Interviewer: The target is an ACT domain-containing protein from Pseudomonadota: MTVAIKALDQLISSMQPELQPEVYVYCVWPLNKSWHGPLPLATFREKEGLTLVLTEPQAKDYQLDVLFRARWISLTVHSALEAVGLTAAFAQALADAGLSCNVFAGAYHDHLLVPVDQAEAAMQVLAQLQQSKQHHRQKG

The starting binder is this nanobody: QLQLVESGGGLVQAGGSLRLSCTASGSTGAMGWFRQGPGKEREFVAVISADGRKTYYVDSVKGRFTISRDNAKNTLYLQMNSLKSEDTAVYYCAATEPGRTRFDYWGKGTRVTVSS

Structure prediction before any mutation:
């Protein structure tokens, strides 16, 4: 337990959230058609269709209906597939602040897509969470 | 239907102070202050957790603004000190339902004008 807790604290203190500049949007593409547009930031195949996460201009160029407008926050720590407690930690911190997030676990990093109007608040929540573990880690 | 009513806005000279209040018609989860300046999108100012123990601020107001709440009175506060012309905006109170995320409840706003 002690080693696992220190490993999680190190992941949290190292996650360095980065807010990306673009506005992203969620769109749905029919499963019975091929998508030939730009490479999406993310996709997910569901029974109802293929979720496409595109920049707002890309979605507009293809005249797609926008379901949700978001900002992309990347957590730079290399831990996405092994960080069981990390997702719970930042999800709880965001929830305590009344904030929503959509998590994509990449091969190397966790990523968040948060509502556009909540992105600055989300960045402050994540920064404060990171800083709370830096003081613990830096004690010598 | 949860209702939020802001008060305390007004005209103030730069360097001055104002205290905003927001009274909720019932219990809330997290609460916050957001603002919309002329020609700008609404932006986050400060958020406080349901129990009042965690607070978060946009960088531009840290050290100048203090968010607090009195759950016995269902009231949210924003103490605004060292006001700057950049703080001129309509300030909105927002809340989540208890145990929920997403700010679904919003007041109509109170105007703050900071003259230079």
């Amino acid at each position: 337990m002690t080693v696992a807790i220190k490993a999680l604290d190190q992941l949290i203190s190292s996650m360095q959230p980065e807010l990306q500049p673009e506005v992203y949007v969620y769109c749905v593409w029919p499963l019975n058609k091929s998508w030939h547009g730009p490479l999406p930031l993310a996709t997910f195949r569901e029974k109802e269709g293929l979720t496409l996460v595109l920049t707002e201009p890309q979605a507009k160029d293809y005249q797609l209906d926008v379901l949700f407008r978001a900002r992309w926050i990347s957590l730079t720590v290399h831990s996405a597939l092994e960080a069981v407690g990390l997702t719970a930690a930042f999800a709880q911190a965001l929830a305590d602040a009344g904030l929503s997030c959509n998590v994509f676990a990449g091969a190397y990093h966790d990523h968040l897509l948060v509502p556009v109007d909540q992105a600055e608040a989300a960045m402050q929540v994540l920064a404060q969470l990171q800083q709370s573990k830096q003081h613990h880690r830096q004690k010598g | 239907q949860l209702q939020l009513v802001e008060s305390g806005g007004g005209l103030v000279q730069a360097g001055g102070s104002l205290r905003l209040s927001c009274t909720a018609s019932g219990s809330t989860g997290a609460m916050g202050w957001f603002r919309q300046g002329p020609g700008k999108e609404r932006e986050f100012v400060a958020v406080i957790s349901a129990d009042g123990r965690k607070t978060y601020y946009v960088d531009s107001v840290k050290g100048r603004f203090t968010i607090s709440r009195d759950n016995a009175k269902n009231t949210l506060y924003l103490q605004m000190n060292s006001l700057k012309s950049e703080d001129t905006a309509v300030y909105y109170c927002a809340a989540t339902e208890p145990g929920r995320t997403r700010f679904d409840y919003w007041g109509k706003g109170t105007r703050v004008t900071v003259s230079s």

Designer: Every structure and binding effect here is computed, not measured.

Interviewer: The first round swaps the binder's Phe103 for tyrosine. Does F103Y retain less affinity than the starting design?

Designer: No, it is predicted to hold more, and becomes the current lead. Both rings rest against the target's loop residue Gly98, but tyrosine adds a hydrogen bond to the backbone of neighbouring Ala97. That bond plausibly outweighs the contacts lost by binder Val47 and Arg102.

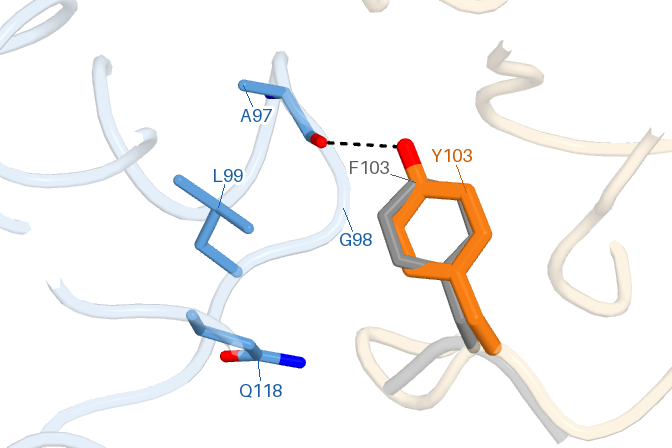
F103Y, with the old side chain gray, the new one orange, and target Ala97, Gly98, Leu99 and Gln118 blue. Throughout, dashed lines are the polar contacts of just the one model drawn; the text follows the consensus of the predictions, so the two can differ.

Interviewer: Does T101P improve binding?

Designer: Yes, it is a predicted improvement, and is kept. Threonine touches target Ala95, Gly98, Leu99 and Ser100; proline keeps only Ala95 and Gly98, while binder Ser49 and Lys54 lose their hold on target Asp96. The contacts don't explain the gain, though proline may helpfully stiffen the binder's loop.

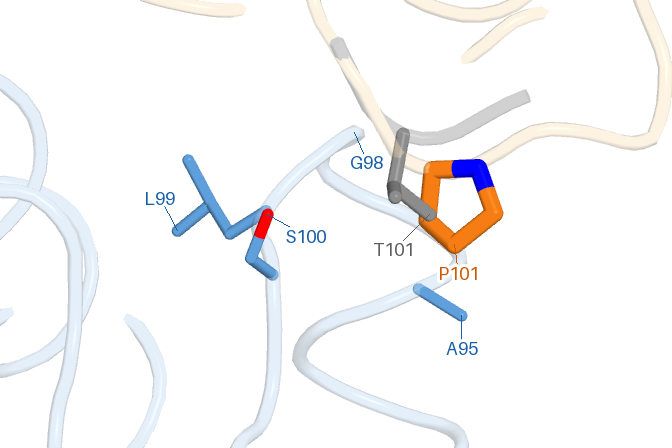
T101P beside target Ala95, Gly98, Leu99 and Ser100.

Interviewer: Is Y56I likely to make the binder stickier?

Designer: No, it is expected to be less sticky. Isoleucine still lies against Gln124, Val125 and Gln128 on a target helix, but tyrosine also reaches Ala97. That reach seems to matter more than the salt bridge regained between binder Lys54 and target Asp96.

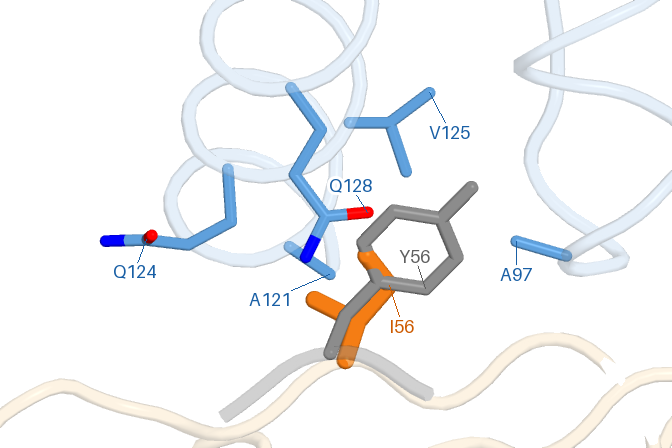
Y56I with target Ala97, Gln124, Val125 and Gln128.

Interviewer: Y103V: good idea or bad for binding?

Designer: Bad, as modelled binding drops. Valine makes a backbone-to-backbone hydrogen bond with target Gly98, but gives up tyrosine's packing there and its bond to Ala97, probably a poor trade.

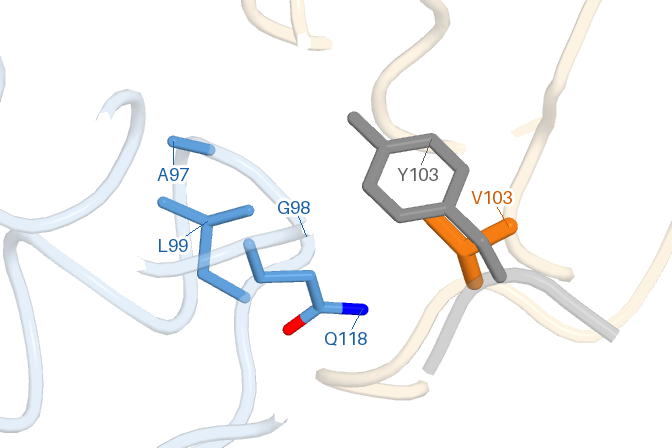
Y103V near target Ala97, Gly98 and Leu99.

Interviewer: How does P101F change affinity?

Designer: The prediction is that it falls. Phenylalanine keeps target Ala95 and exchanges Gly98 for packing and a backbone hydrogen bond at Ser100. Elsewhere, contacts with target Asp96 return, while binder Tyr56 loses target Gln124. The bulky ring may shift how the binder sits.

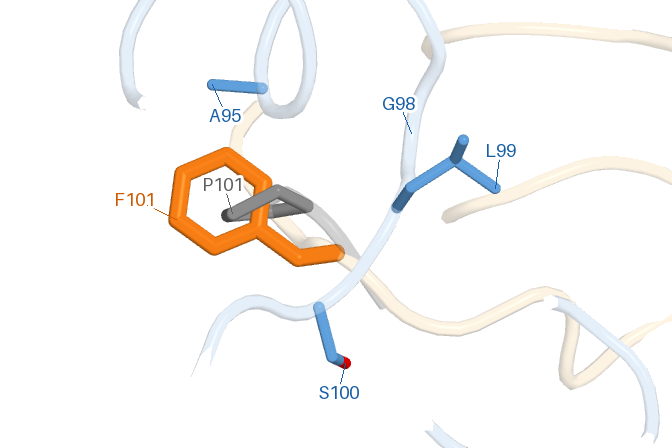
P101F beside target Ala95, Gly98 and Ser100.

Interviewer: Does S49N retain less affinity than the current lead?

Designer: No, computed affinity is about the same, so serine stays. Both small polar side chains only graze target Asp96.

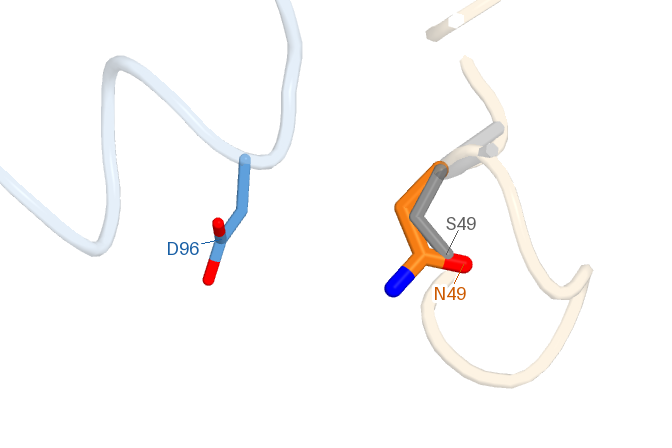
S49N with target Asp96.

Interviewer: Is P101Q an improvement in binding?

Designer: No, predicted binding is neither better nor worse, and proline stays. Glutamine keeps target Ala95, loses Gly98, touches Leu99 and Ser100, and hydrogen-bonds to the Leu99 backbone. Binder Lys54 also regains its salt bridge. A busier interface need not be a better one.

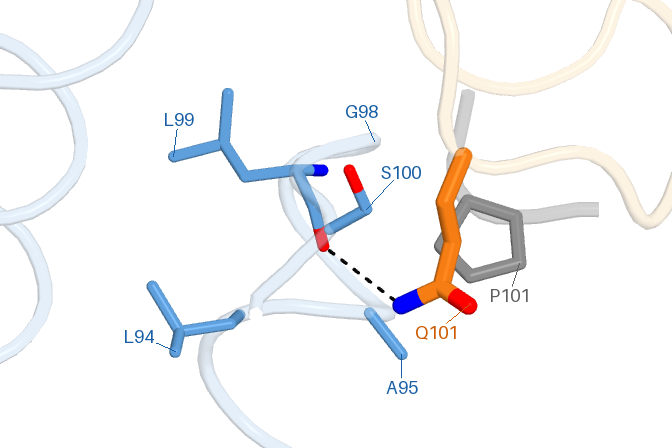
P101Q among target Ala95, Gly98, Leu99 and Ser100.

Interviewer: Should S49T make the binder stickier?

Designer: Yes, it is predicted to be stickier, and joins the current lead. Where serine hardly reaches the target's helical Asp96, threonine settles against it. Its extra methyl group may fill a small gap that asparagine's differently shaped side chain leaves open.

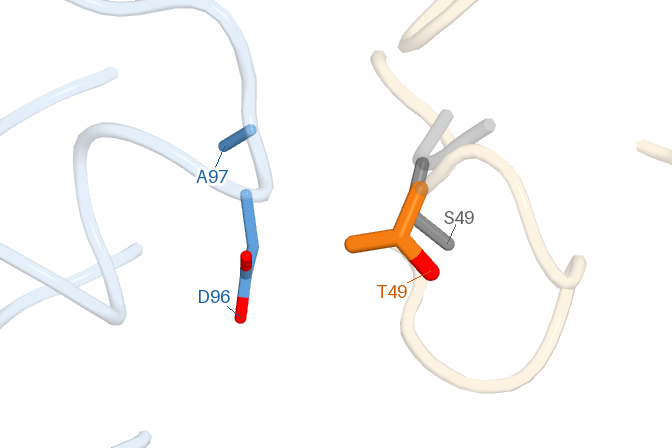
S49T beside target Asp96 and Ala97.

Interviewer: And A30R, a good or bad idea?

Designer: Bad, with a large drop in predicted binding. Alanine sits against target Ala97, and a long, charged arginine may not fit there. The variant can't be placed reliably on the target, so that explanation is tentative.

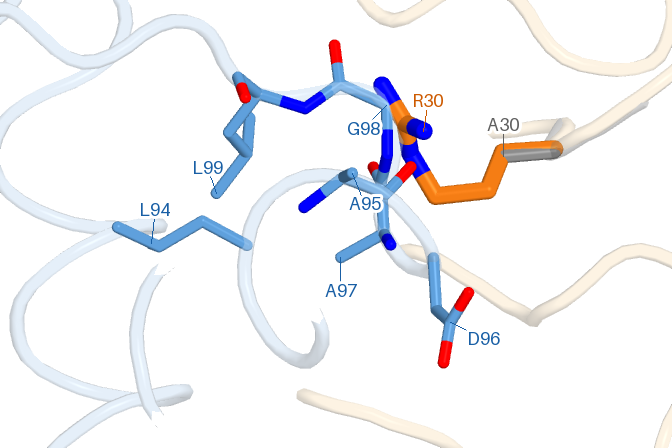
A30R laid onto the earlier design's pose, with target Leu94 through Leu99.

Interviewer: What does Y103T do to affinity?

Designer: It is expected to lower it sharply. Tyrosine now leans on both Ala97 and Gly98 of the target and bonds to the Ala97 backbone. Threonine replaces all that with hydrogen bonding to the Gly98 backbone, apparently no substitute. The contacts don't explain why the drop is so steep.

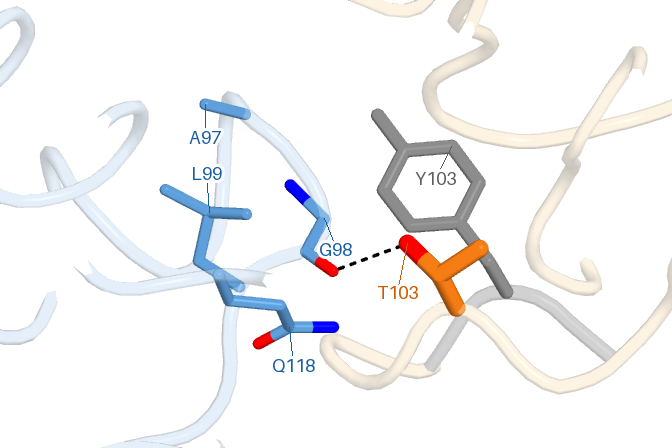
Y103T near target Ala97, Gly98 and Leu99.

Interviewer: Does Y103S hold less affinity than the current lead?

Designer: Yes, less, as modelled. Serine has a hydroxyl but lacks tyrosine's reach, and makes no lasting contact with the target. Binder Phe44 also loses target Gln124, although binder Glu41 gains a salt bridge to target Arg69.

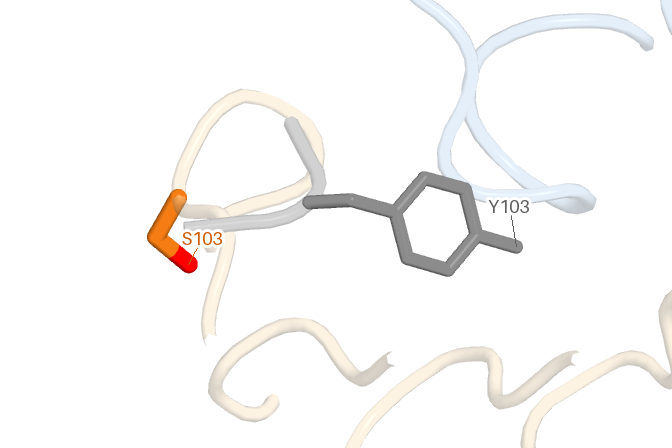
Y103S, with the old binder laid onto the new pose and no target residue close enough to draw.

Interviewer: Does Y103W represent an improvement?

Designer: No, a predicted regression. Tryptophan touches target Gly98 and hydrogen-bonds to its backbone, but loses tyrosine's hold on Ala97. An aromatic hydrogen-bond donor seems insufficient unless its geometry suits the site.

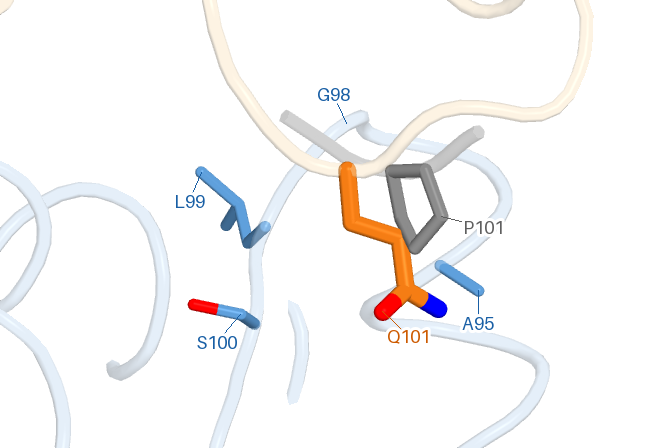
P101Q with target Ala95, Gly98, Leu99 and Ser100.

Interviewer: And in the round just before that tryptophan swap, with Thr49 already in place, is P101Q likely to make the binder stickier?

Designer: No, predicted binding is about unchanged, so proline stays. Glutamine keeps target Ala95 and trades Gly98 for Ser100, while binder Tyr103 stops leaning on target Ala97 but keeps its hydrogen bond. Y103W, made next from the same lead, loses that bond too, which may be why it fares worse.

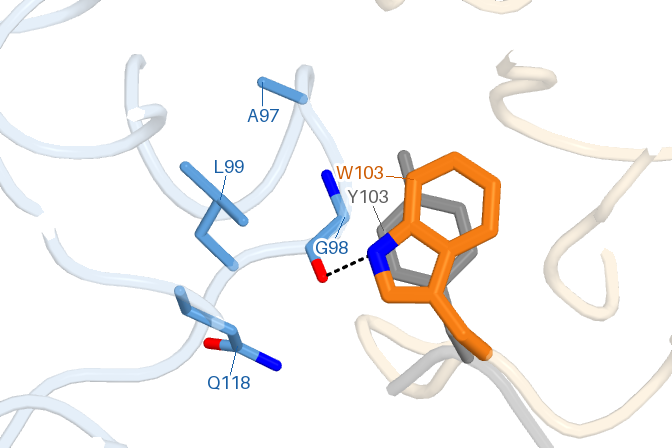
Y103W near target Ala97, Gly98 and Leu99.

Interviewer: Y56L: good or bad for binding?

Designer: Bad, since computed binding drops. Leucine keeps target Gln124 and Val125 but misses Ala97 and Gln128. Binder Phe44 and Tyr103 each lose some packing too, and new contacts from binder Glu41 and Thr96 apparently don't compensate.

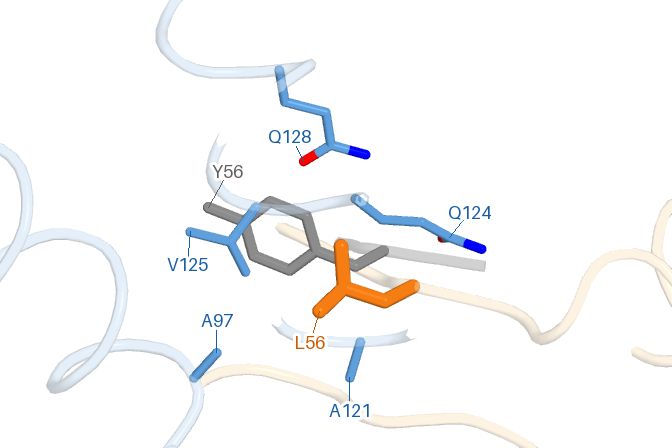
Y56L with target Ala97, Gln124, Val125 and Gln128.

Interviewer: How does T55L affect affinity?

Designer: It is predicted to leave it about the same, and isn't kept. Either residue hydrogen-bonds to target Gln128 through its own backbone, which probably makes the side chain less important.

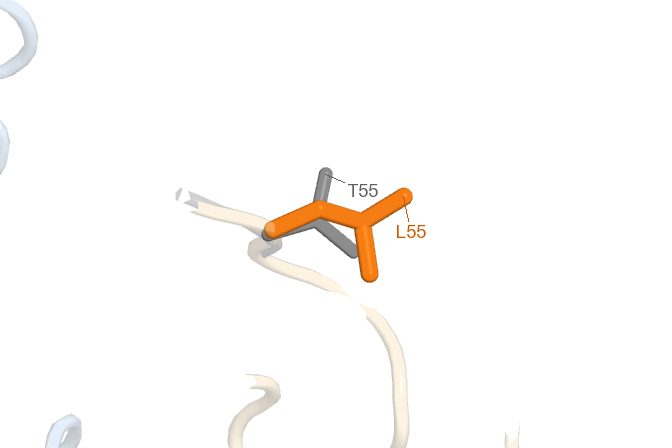
T55L, with no target residue close enough to draw.

Interviewer: Does Y56I, now alongside Thr49, retain less affinity than the current lead?

Designer: Yes, predicted affinity is lower. Isoleucine again keeps target Gln124, Val125 and Gln128 and loses Ala97. A salt bridge from binder Glu41 to target Arg69 doesn't rescue it.

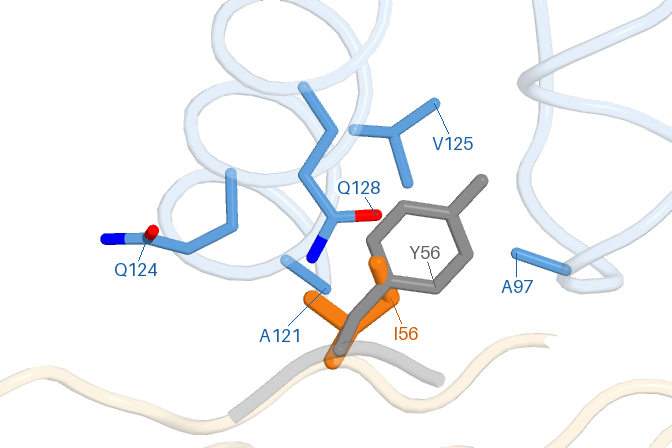
Y56I beside target Ala97, Gln124, Val125 and Gln128.

Interviewer: Does A30T improve binding?

Designer: No, it is a large predicted regression. Threonine keeps alanine's contact with target Ala97 and adds a hydrogen bond to the Asp96 backbone. But binder Thr49 loses its packing against Asp96, and binder Tyr103 against Ala97. As with arginine, extra bulk may crowd a tight spot.

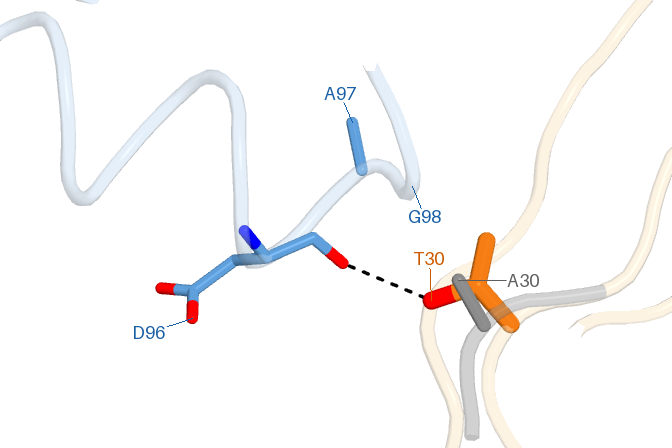
A30T with target Asp96, Ala97 and Gly98.

Interviewer: Which design ranks best overall?

Designer: The one carrying F103Y, T101P and S49T. It is predicted to bind far better than the start, with moderate confidence in its modelled interface.

Its sequence is: QLQLVESGGGLVQAGGSLRLSCTASGSTGAMGWFRQGPGKEREFVAVITADGRKTYYVDSVKGRFTISRDNAKNTLYLQMNSLKSEDTAVYYCAATEPGRPRYDYWGKGTRVTVSS

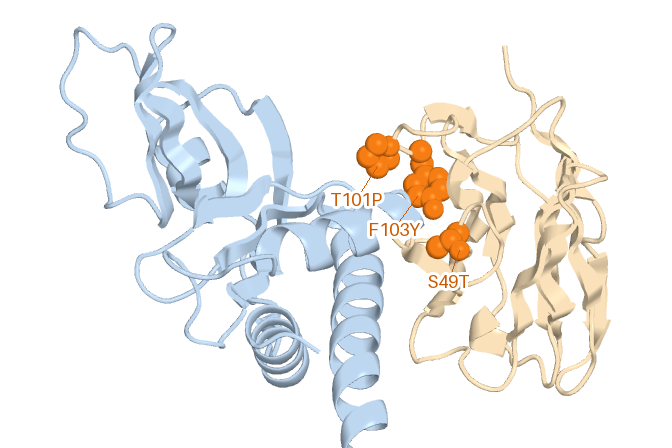
The final complex, with the target pale blue, the binder pale orange, and the side chains changed by S49T, T101P and F103Y as orange spheres.

Interviewer: What does this target want from a binder?

Designer: The predictions favor a close fit around target Ala95 to Gly98, where a helix gives way to a loop. On the binder, they prefer tyrosine at 103, bonding to the target's Ala97 backbone, and tyrosine at 56, spanning from Ala97 to the helix bearing Gln124, Val125 and Gln128. Binder Phe44, Asp59 and Lys62 also meet that helix, though no swap tests them.

They also favor a small alanine at binder position 30, threonine at 49, and proline or glutamine at 101, while 55 tolerates leucine. They argue against enlarging 30, putting phenylalanine at 101, using aliphatic side chains at 56, or replacing Tyr103, even when the swap brings a new hydrogen bond or salt bridge.